# Design review: a minibinder against an Akkermansia thermonuclease family protein

The target is a thermonuclease family protein from Akkermansia.

Target sequence: MRLLLLFLLGMGVTYAETLRGIVINVVDGDTVILLEKGPEGKRTHRVQLKGIDAPEYGQAGGEEAKAYLEKLVWGETVTVQYAGVDQYGRILGLVLCGASRVNDEMVKEGWAWRYKYSTSKKLAAYESEAKAGKKGLWAEPYPISPWEWRDRKRGKEKSGSF

Starting binder sequence: MSLMSKFFRIFAEVFGGGDSINLTDEDVEQFIEVLKEMRERSGLEKEFLELEKLVEKFKNDKNNAEEILEKLKEILKKSQ

Structure prediction before any mutation:
Amino acid sequence: MRLLLLFLLGMGVTYAETLRGIVINVVDGDTVILLEKGPEGKRTHRVQLKGIDAPEYGQAGGEEAKAYLEKLVWGETVTVQYAGVDQYGRILGLVLCGASRVNDEMVKEGWAWRYKYSTSKKLAAYESEAKAGKKGLWAEPYPISPWEWRDRKRGKEKSGSF
Amino acid sequence: MSLMSKFFRIFAEVFGGGDSINLTDEDVEQFIEVLKEMRERSGLEKEFLELEKLVEKFKNDKNNAEEILEKLKEILKKSQ
Repeated sequence: MRLLLLFLLGMGVTYAETLRGIVINVVDGDTVILLEKGPEGKRTHRVQLKGIDAPEYGQAGGEEAKAYLEKLVWGETVTVQYAGVDQYGRILGLVLCGASRVNDEMVKEGWAWRYKYSTSKKLAAYESEAKAGKKGLWAEPYPISPWEWRDRKRGKEKSGSF
Repeated sequence: MSLMSKFFRIFAEVFGGGDSINLTDEDVEQFIEVLKEMRERSGLEKEFLELEKLVEKFKNDKNNAEEILEKLKEILKKSQ
């Protein structure tokens, strides 16, 4: 059964990488700082939860989304599955804590949207269920999405639009 | 797990074990913010202020991890 491993190495492609460490800080509802211990010492990684979008700092619901993610992962050892980084060098990944998929939990409990361009049917279903249950952010009838909030800020900076 | 238990676990993982530590100044600043939150939430104002000073010192002198750990042990003992 060494042929499968040799086949993958012969292609020179790794489709997923894994990072394991303790969550030392929760920056906001979709971003954490992870401490990795390796043979060359300890280093930190900024990890964004793939496929979701939580309210930003200063946006309504931002503190609550952060607090909920803290409840799930702060001080816990997690595994992150990822394939790449965003335009700012952040790891974009699926965060696993025990049996829990933390990205999914944030949407299921109404503390994050499915990311605007995600095609995940699972996340769409979780979001729909959270809305129907009026969970978290959905306790308000029309919460402003993080991408709409960002667009409104950008529009204000340009001035001259309504 | 209680908030204080998570705090002690995090700081023991960061400063314990004797391994070399590749923390940036930004990482250390984030720890200081955590300490300020814990100070506000605990009854151990003086102890957390002293710990904040030791972590500030760590920014410029990566050799005081043992001092930080000894202070953590004191706080843990008093928080029980």

All structures and effects on binding here are computed, not measured, and reflect a structure prediction model's assessment of the interface.

## Helix 1 and the loop that follows

The first candidate makes two substitutions in binder helix 1, Ile10→Lys and Phe15→Tyr. Ile10 rests against target Ile24, Trp74 and Gly75, while Phe15 only grazes target Lys42. Predicted affinity decreases sharply, and the starting design remains the template. The model finds no reliable placement for the variant. Burying a charge in a hydrophobic patch is the likely problem, though the substitutions are not tested separately.

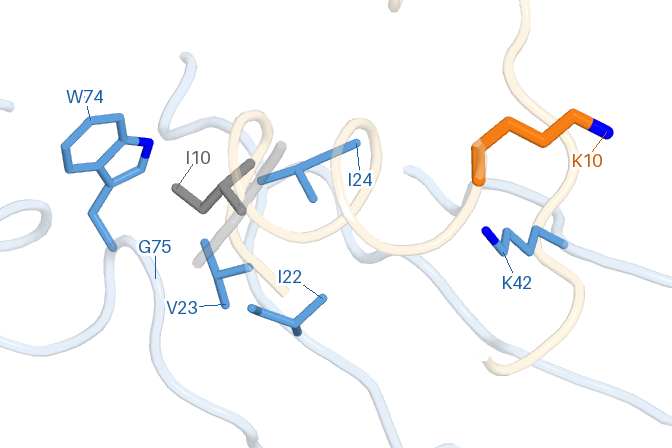
Ile10→Lys laid onto the template's pose near target Ile24, Trp74 and Gly75, with the old side chain gray, the new one orange and target residues blue. In every panel, a dashed line is a polar contact in that particular model; a bond that most other predictions lack is treated as absent in the text.

Next come Arg9→Lys and Val14→Ala. Arg9 lies against target Ile22 and hydrogen-bonds to Thr77 and the Gly75 backbone; Val14 touches target Ile24 and bonds through its backbone to Lys42. This candidate is predicted to bind much more tightly and becomes the template. Lys9 gives up the Thr77 bond and Ala14 the Ile24 contact, but binder Asp19, Leu23 and Gln30 now engage target Lys37, Lys42 and Ile33, respectively. Smaller side chains may let the binder settle into a broader fit.

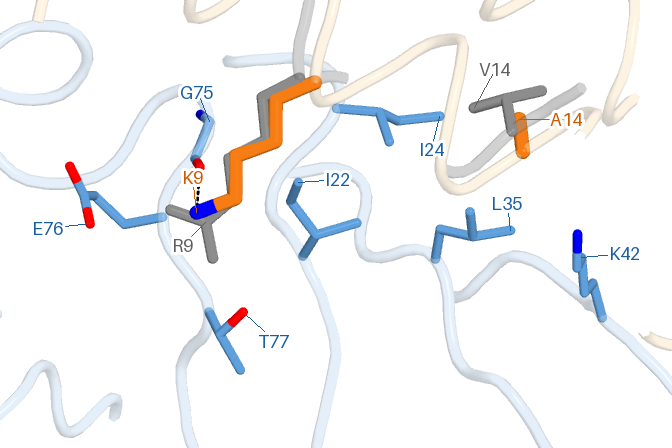
Arg9→Lys and Val14→Ala, with target Ile22, Ile24, Lys42, Gly75 and Thr77.

Ala12→Leu changes a helix 1 residue with no lasting target contact, and Gly16→Glu a loop residue whose backbone bonds to target Lys42. Together they are computed to be strongly unfavorable and are dropped. No dependable binding arrangement emerges, and the old contacts do not explain why.

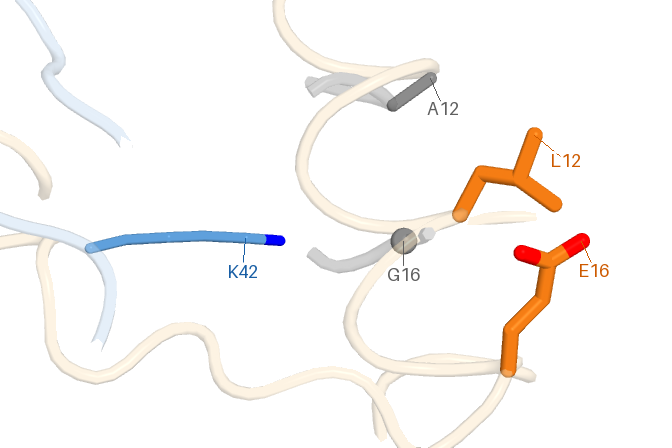
Gly16→Glu and Ala12→Leu overlaid on the template's pose, with target Lys42.

## The hydrophobic surface around target Ile24 and Trp74

Leu23→Asn in a binder loop accompanies Gln30→Met and Phe31→Asn in helix 3. Leu23 leans on target Lys42, Gln30 on Ile33, and Phe31 on Ile24 and Leu35. The candidate ranks far worse, so the template stands. The model cannot settle on a complex, plausibly because small, polar asparagines cover the target's strands poorly compared with leucine and phenylalanine.

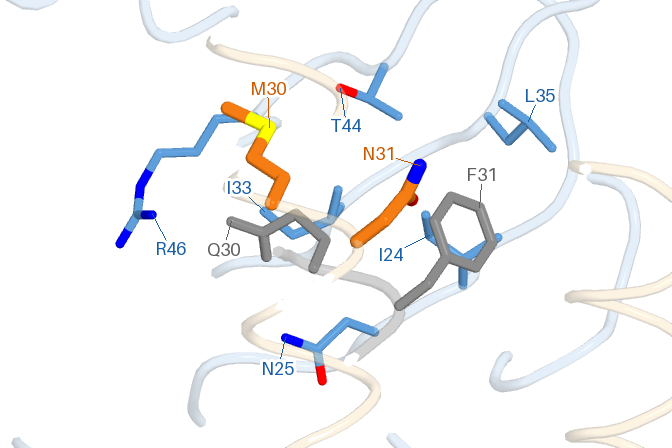
Gln30→Met and Phe31→Asn, with target Ile24, Asn25, Ile33 and Leu35.

Near the binder's N-terminus, the substitutions are Leu3→Met and Ser5→Asp. Leu3 touches target Trp74, whereas Ser5 has no steady partner. Predicted binding is improved, and both enter the template. Met3 stays on Trp74 and Asp5 remains free. Elsewhere, binder Asp19 moves its salt bridge from target Lys37 to Lys42, and binder Ser20 loses a backbone bond to Lys42. Flexible methionine may fit the indole ring better, or aspartate may suit the positive end of the helix dipole; neither is isolated.

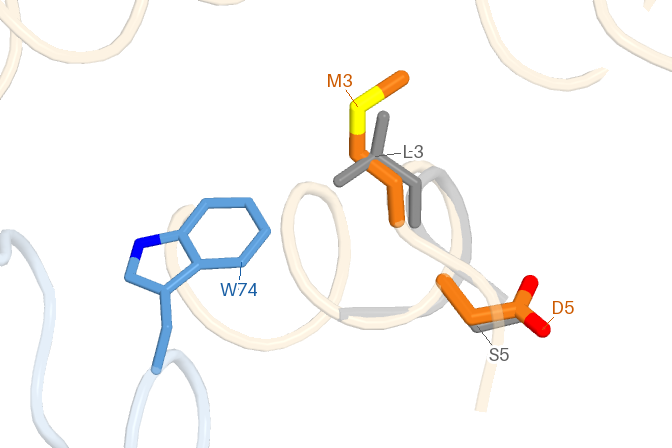
Leu3→Met and Ser5→Asp, with target Trp74.

Phe7→Lys and Ile10→Arg both fall in helix 1. Phe7 brushes target Trp74, and Ile10 sits among target Ile22, Ile24, Trp74 and Gly75. A large decrease in predicted affinity leaves the template as it is. The variant has no convincing bound position. Both candidates with a positive charge at position 10 behave this way, suggesting that the site needs a nonpolar side chain, although each also replaces a phenylalanine.

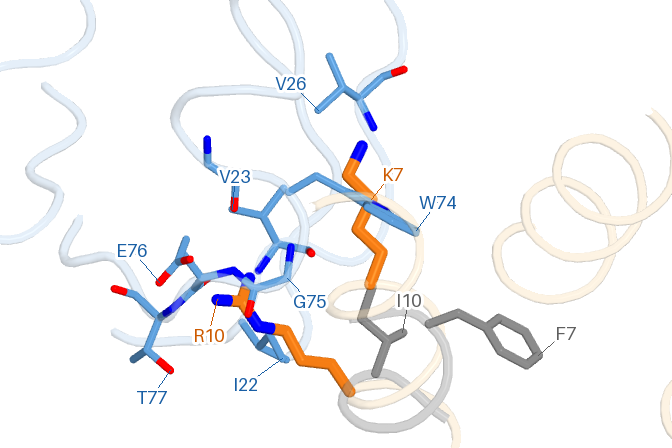
Ile10→Arg and Phe7→Lys overlaid on the template's pose near target Ile22, Trp74 and Gly75.

## The charged rim

Leu23→Asn returns, now with Glu37→Asp in helix 3. Leu23 contacts target Lys42; Glu37 forms a salt bridge with target Lys66 while lying near the like-charged Glu70. The pair is predicted to bind more weakly and is not kept. Asn23 loses touch with the target, and Asp37 loses its bridge but stays near Glu70. Binder Asp19 also loses its bridge to target Lys42, and binder Asn22 its packing against target Gly41. A looser hold around Lys42 may account for the decline.

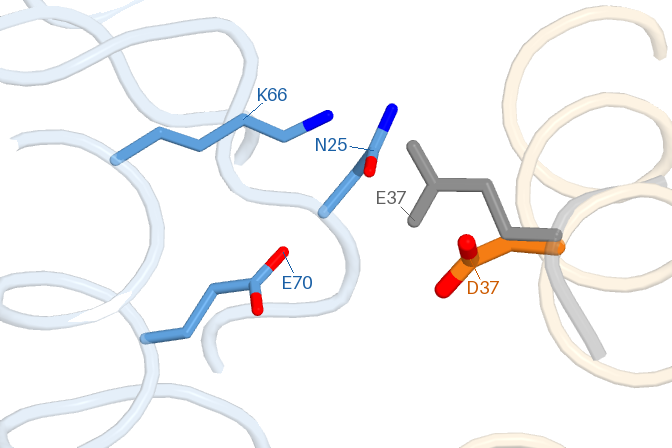
Glu37→Asp, with target Asn25, Lys66 and Glu70.

Two charge reversals follow, Lys6→Glu in helix 1 and Glu33→Lys in helix 3. Lys6 lies along target Trp74, and Glu33 just reaches target Asn25. Predicted binding is greatly reduced, and neither is retained. Glu6 touches target Trp74 and Gly75 but brings a negative charge close to target Glu76, while Lys33 remains marginal. Repulsion at position 6 is the likeliest cause.

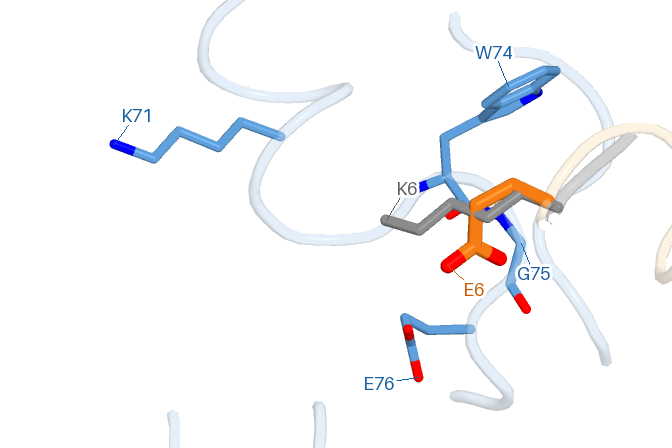
Lys6→Glu, with target Trp74, Gly75 and Glu76.

The next candidate combines Met3→Ala with Val34→Asn and Arg41→Lys in helix 3. Met3 contacts target Trp74, Val34 contacts target Asn25, and Arg41 pairs with target Glu70 close to Lys66. It ranks much worse and is set aside. Ala3 and Asn34 only skim the target, and Lys41 has no stable partner. Binder Gln30 gains a hydrogen bond to target Asn25, but Asp27 loses one to the target Thr44 backbone and Phe31 leaves target Leu35. Several losses probably add up.

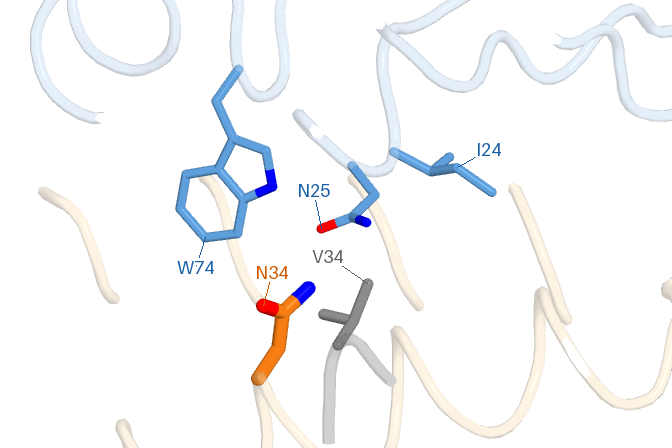
Val34→Asn, with target Ile24, Asn25 and Trp74.

## Around target Lys42

Glu13→Trp and Phe15→Arg alter the end of helix 1. Glu13 touches target Ile22, forms a salt bridge with Lys37 and bonds through its backbone to Lys42, which Phe15 scarcely meets. The pair is computed to be highly unfavorable and is discarded. The model cannot place this binder with confidence. Removing an acid and adding a base near two target lysines may be repulsive, and tryptophan may crowd the site.

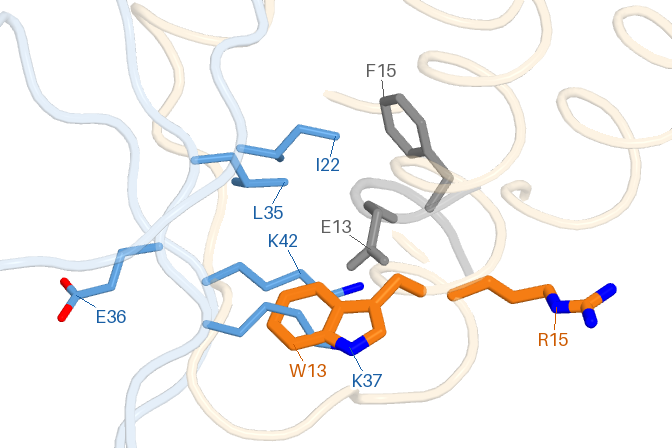
Glu13→Trp and Phe15→Arg laid onto the template's pose near target Ile22, Lys37 and Lys42.

Gly16→Glu reappears with Ile21→Arg in helix 2 and Leu72→Ala in helix 5. Of the old residues, only Gly16 holds a target contact, its backbone bond to Lys42. Predicted affinity increases, and all three join the template. Glu16 preserves that bond, while Arg21 and Ala72 stay off the interface. Binder Asp27 gains a salt bridge to target Arg43 and Lys6 reaches target Gly75, although Asn22 loses a bond to the target Glu40 backbone. The benefit may be indirect, and the contrast with the earlier Glu16 candidate suggests that sequence context matters.

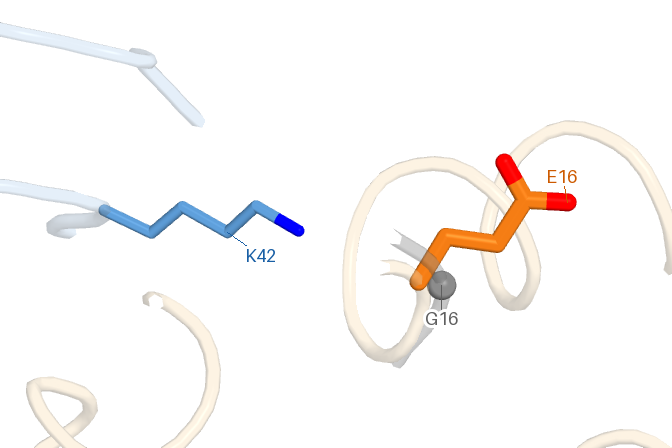
Gly16→Glu, with target Lys42.

## Helix 3 and the periphery

Glu16→Gln is paired with Phe31→Asp. The Glu16 backbone bonds to target Lys42, and Phe31 covers target Ile24 and Leu35. This candidate is predicted to bind far more weakly, so the template holds. No reliable complex is obtained. Glutamine can offer the same backbone bond, which makes a carboxylate facing two aliphatic side chains the stronger suspect, consistent with the candidate containing Phe31→Asn.

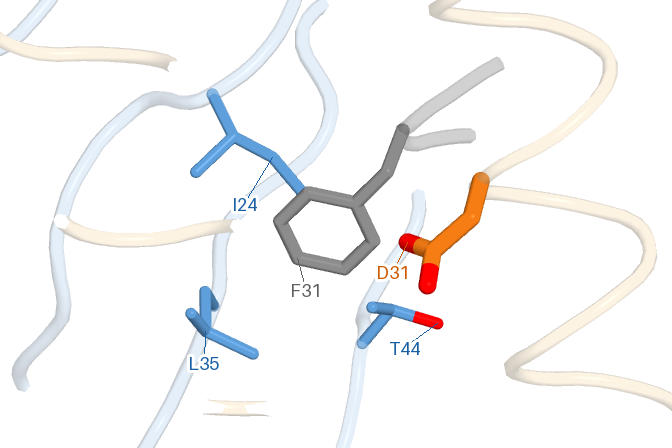
Phe31→Asp, with target Ile24, Leu35 and Thr44.

Ala12→Leu now comes with Asn60→Ser in helix 4; neither old residue steadily contacts the target. Predicted binding is essentially unchanged, and the template is kept. Both new residues also stay clear, while binder Asn22 regains its bond to the target Glu40 backbone. Leu12 and Glu16 coexist here, so their earlier poor result does not appear to reflect an inherent incompatibility.

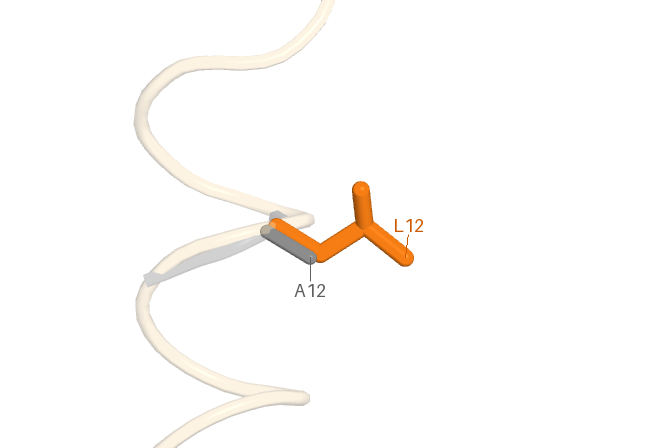
Ala12→Leu, with no target residue near enough to draw.

Gly18→Pro changes a helix 2 residue without a regular partner, and Glu37→Val replaces the acid that bridges to target Lys66 near Glu70. The candidate ranks about the same and is not adopted. Neither new residue engages the target. Binder Gln30 gains contacts with target Ile24 and Asn25, while Asp27 loses its bridge to target Arg43. The Lys66 bridge seems dispensable, perhaps because removing the acid also relieves repulsion from Glu70, which Asp37 did not.

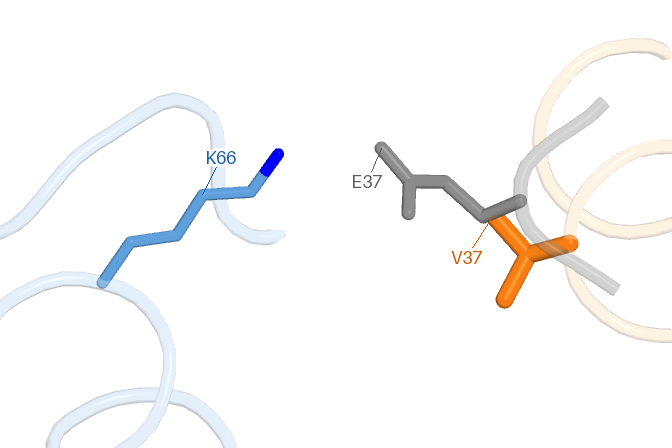
Glu37→Val, with target Lys66.

With Glu16→Asp and Gln30→Met, the residues replaced are those bonding to target Lys42 and resting on target Ile33, respectively. Predicted affinity decreases, and the template stays. Asp16 keeps the backbone bond, Met30 touches target Asn25 as well as Ile33, and binder Glu13 regains its bridge to target Lys37. However, binder Lys6 loses its bond to the target Trp74 backbone, and Asp27 its bridge to target Arg43 and bond to the Thr44 backbone. These polar losses may outweigh the gains.

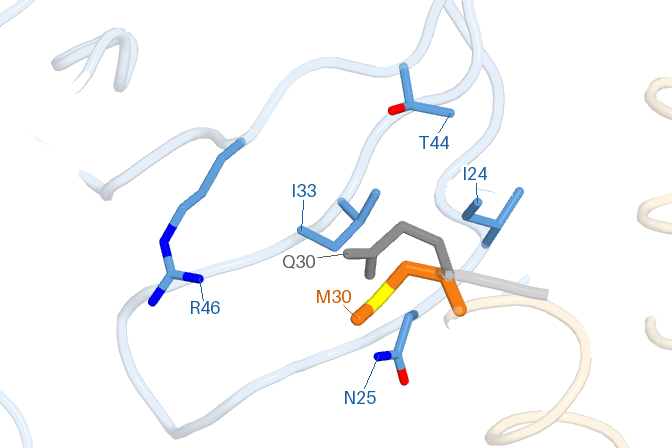
Gln30→Met, with target Ile24, Asn25, Ile33 and Thr44.

Another candidate carries Leu23→Val, Asp27→Gly and Glu33→His. Leu23 leans on target Lys42, Asp27 bridges to target Arg43 and hydrogen-bonds to Thr44, and Glu33 grazes target Asn25. The set is computed to be unfavorable and is left out. Val23 still meets Lys42 and adds a backbone bond, His33 stays peripheral, and Gly27 hardly reaches Thr44. Binder Glu13 gains a bridge to target Lys37, but Glu16 and Asp19 lose contacts with target Lys42, as does Lys6 with target Gly75. Removing the Asp27 side chain is a plausible main cost, and glycine may also loosen helix 3.

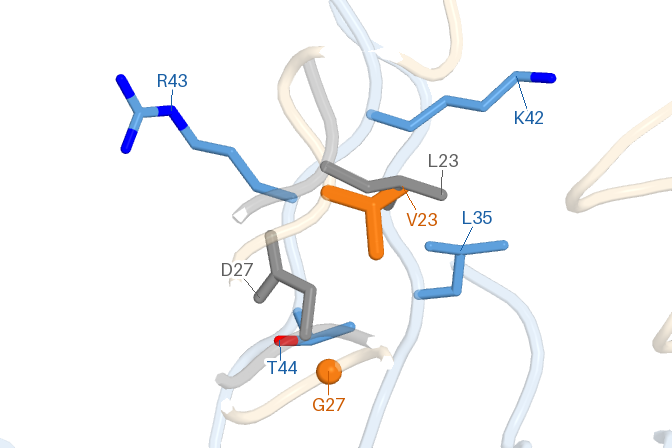
Asp27→Gly and Leu23→Val, with target Leu35, Lys42, Arg43 and Thr44.

## The whole interface

The best design is the template carrying Leu3→Met, Ser5→Asp, Arg9→Lys, Val14→Ala, Gly16→Glu, Ile21→Arg and Leu72→Ala. It ranks far better than the start, and its interface is predicted with confidence.

Final binder sequence: MSMMDKFFKIFAEAFEGGDSRNLTDEDVEQFIEVLKEMRERSGLEKEFLELEKLVEKFKNDKNNAEEILEKAKEILKKSQ

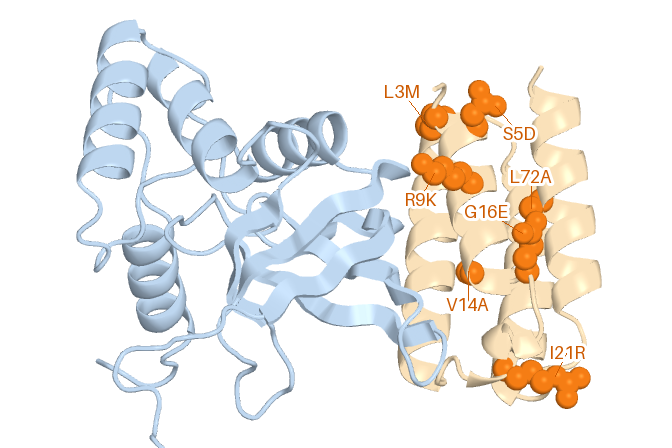
The final complex, with the target pale blue, the binder pale orange and side chains that differ from the start as orange spheres.

Because every candidate changes several residues, preferences at single positions are inferences. The predictions favor a hydrophobic center: binder Ile10 against target Ile22, Ile24 and Trp74, Phe31 over target Ile24 and Leu35, and a sizable nonpolar residue such as Met3 on target Trp74. Beside these, they prefer Lys9 with a small Ala14 to the original arginine and valine.

Around that center, they favor complementary charges: binder Lys6 near target Glu76, Asp19 at target Lys42, Asp27 at target Arg43 and Thr44, and possibly Arg41 at target Glu70. Target Lys42 is further held by binder Leu23 and the backbone at positions 13, 14 and 16. Binder positions 12, 18 and 37 appear more tolerant, depending on context.

The predictions argue against charged or polar residues at binder positions 10 and 31, an acid at 6, asparagine at 23, added bulk and positive charge at 13 and 15, and stripping the side chain from 27.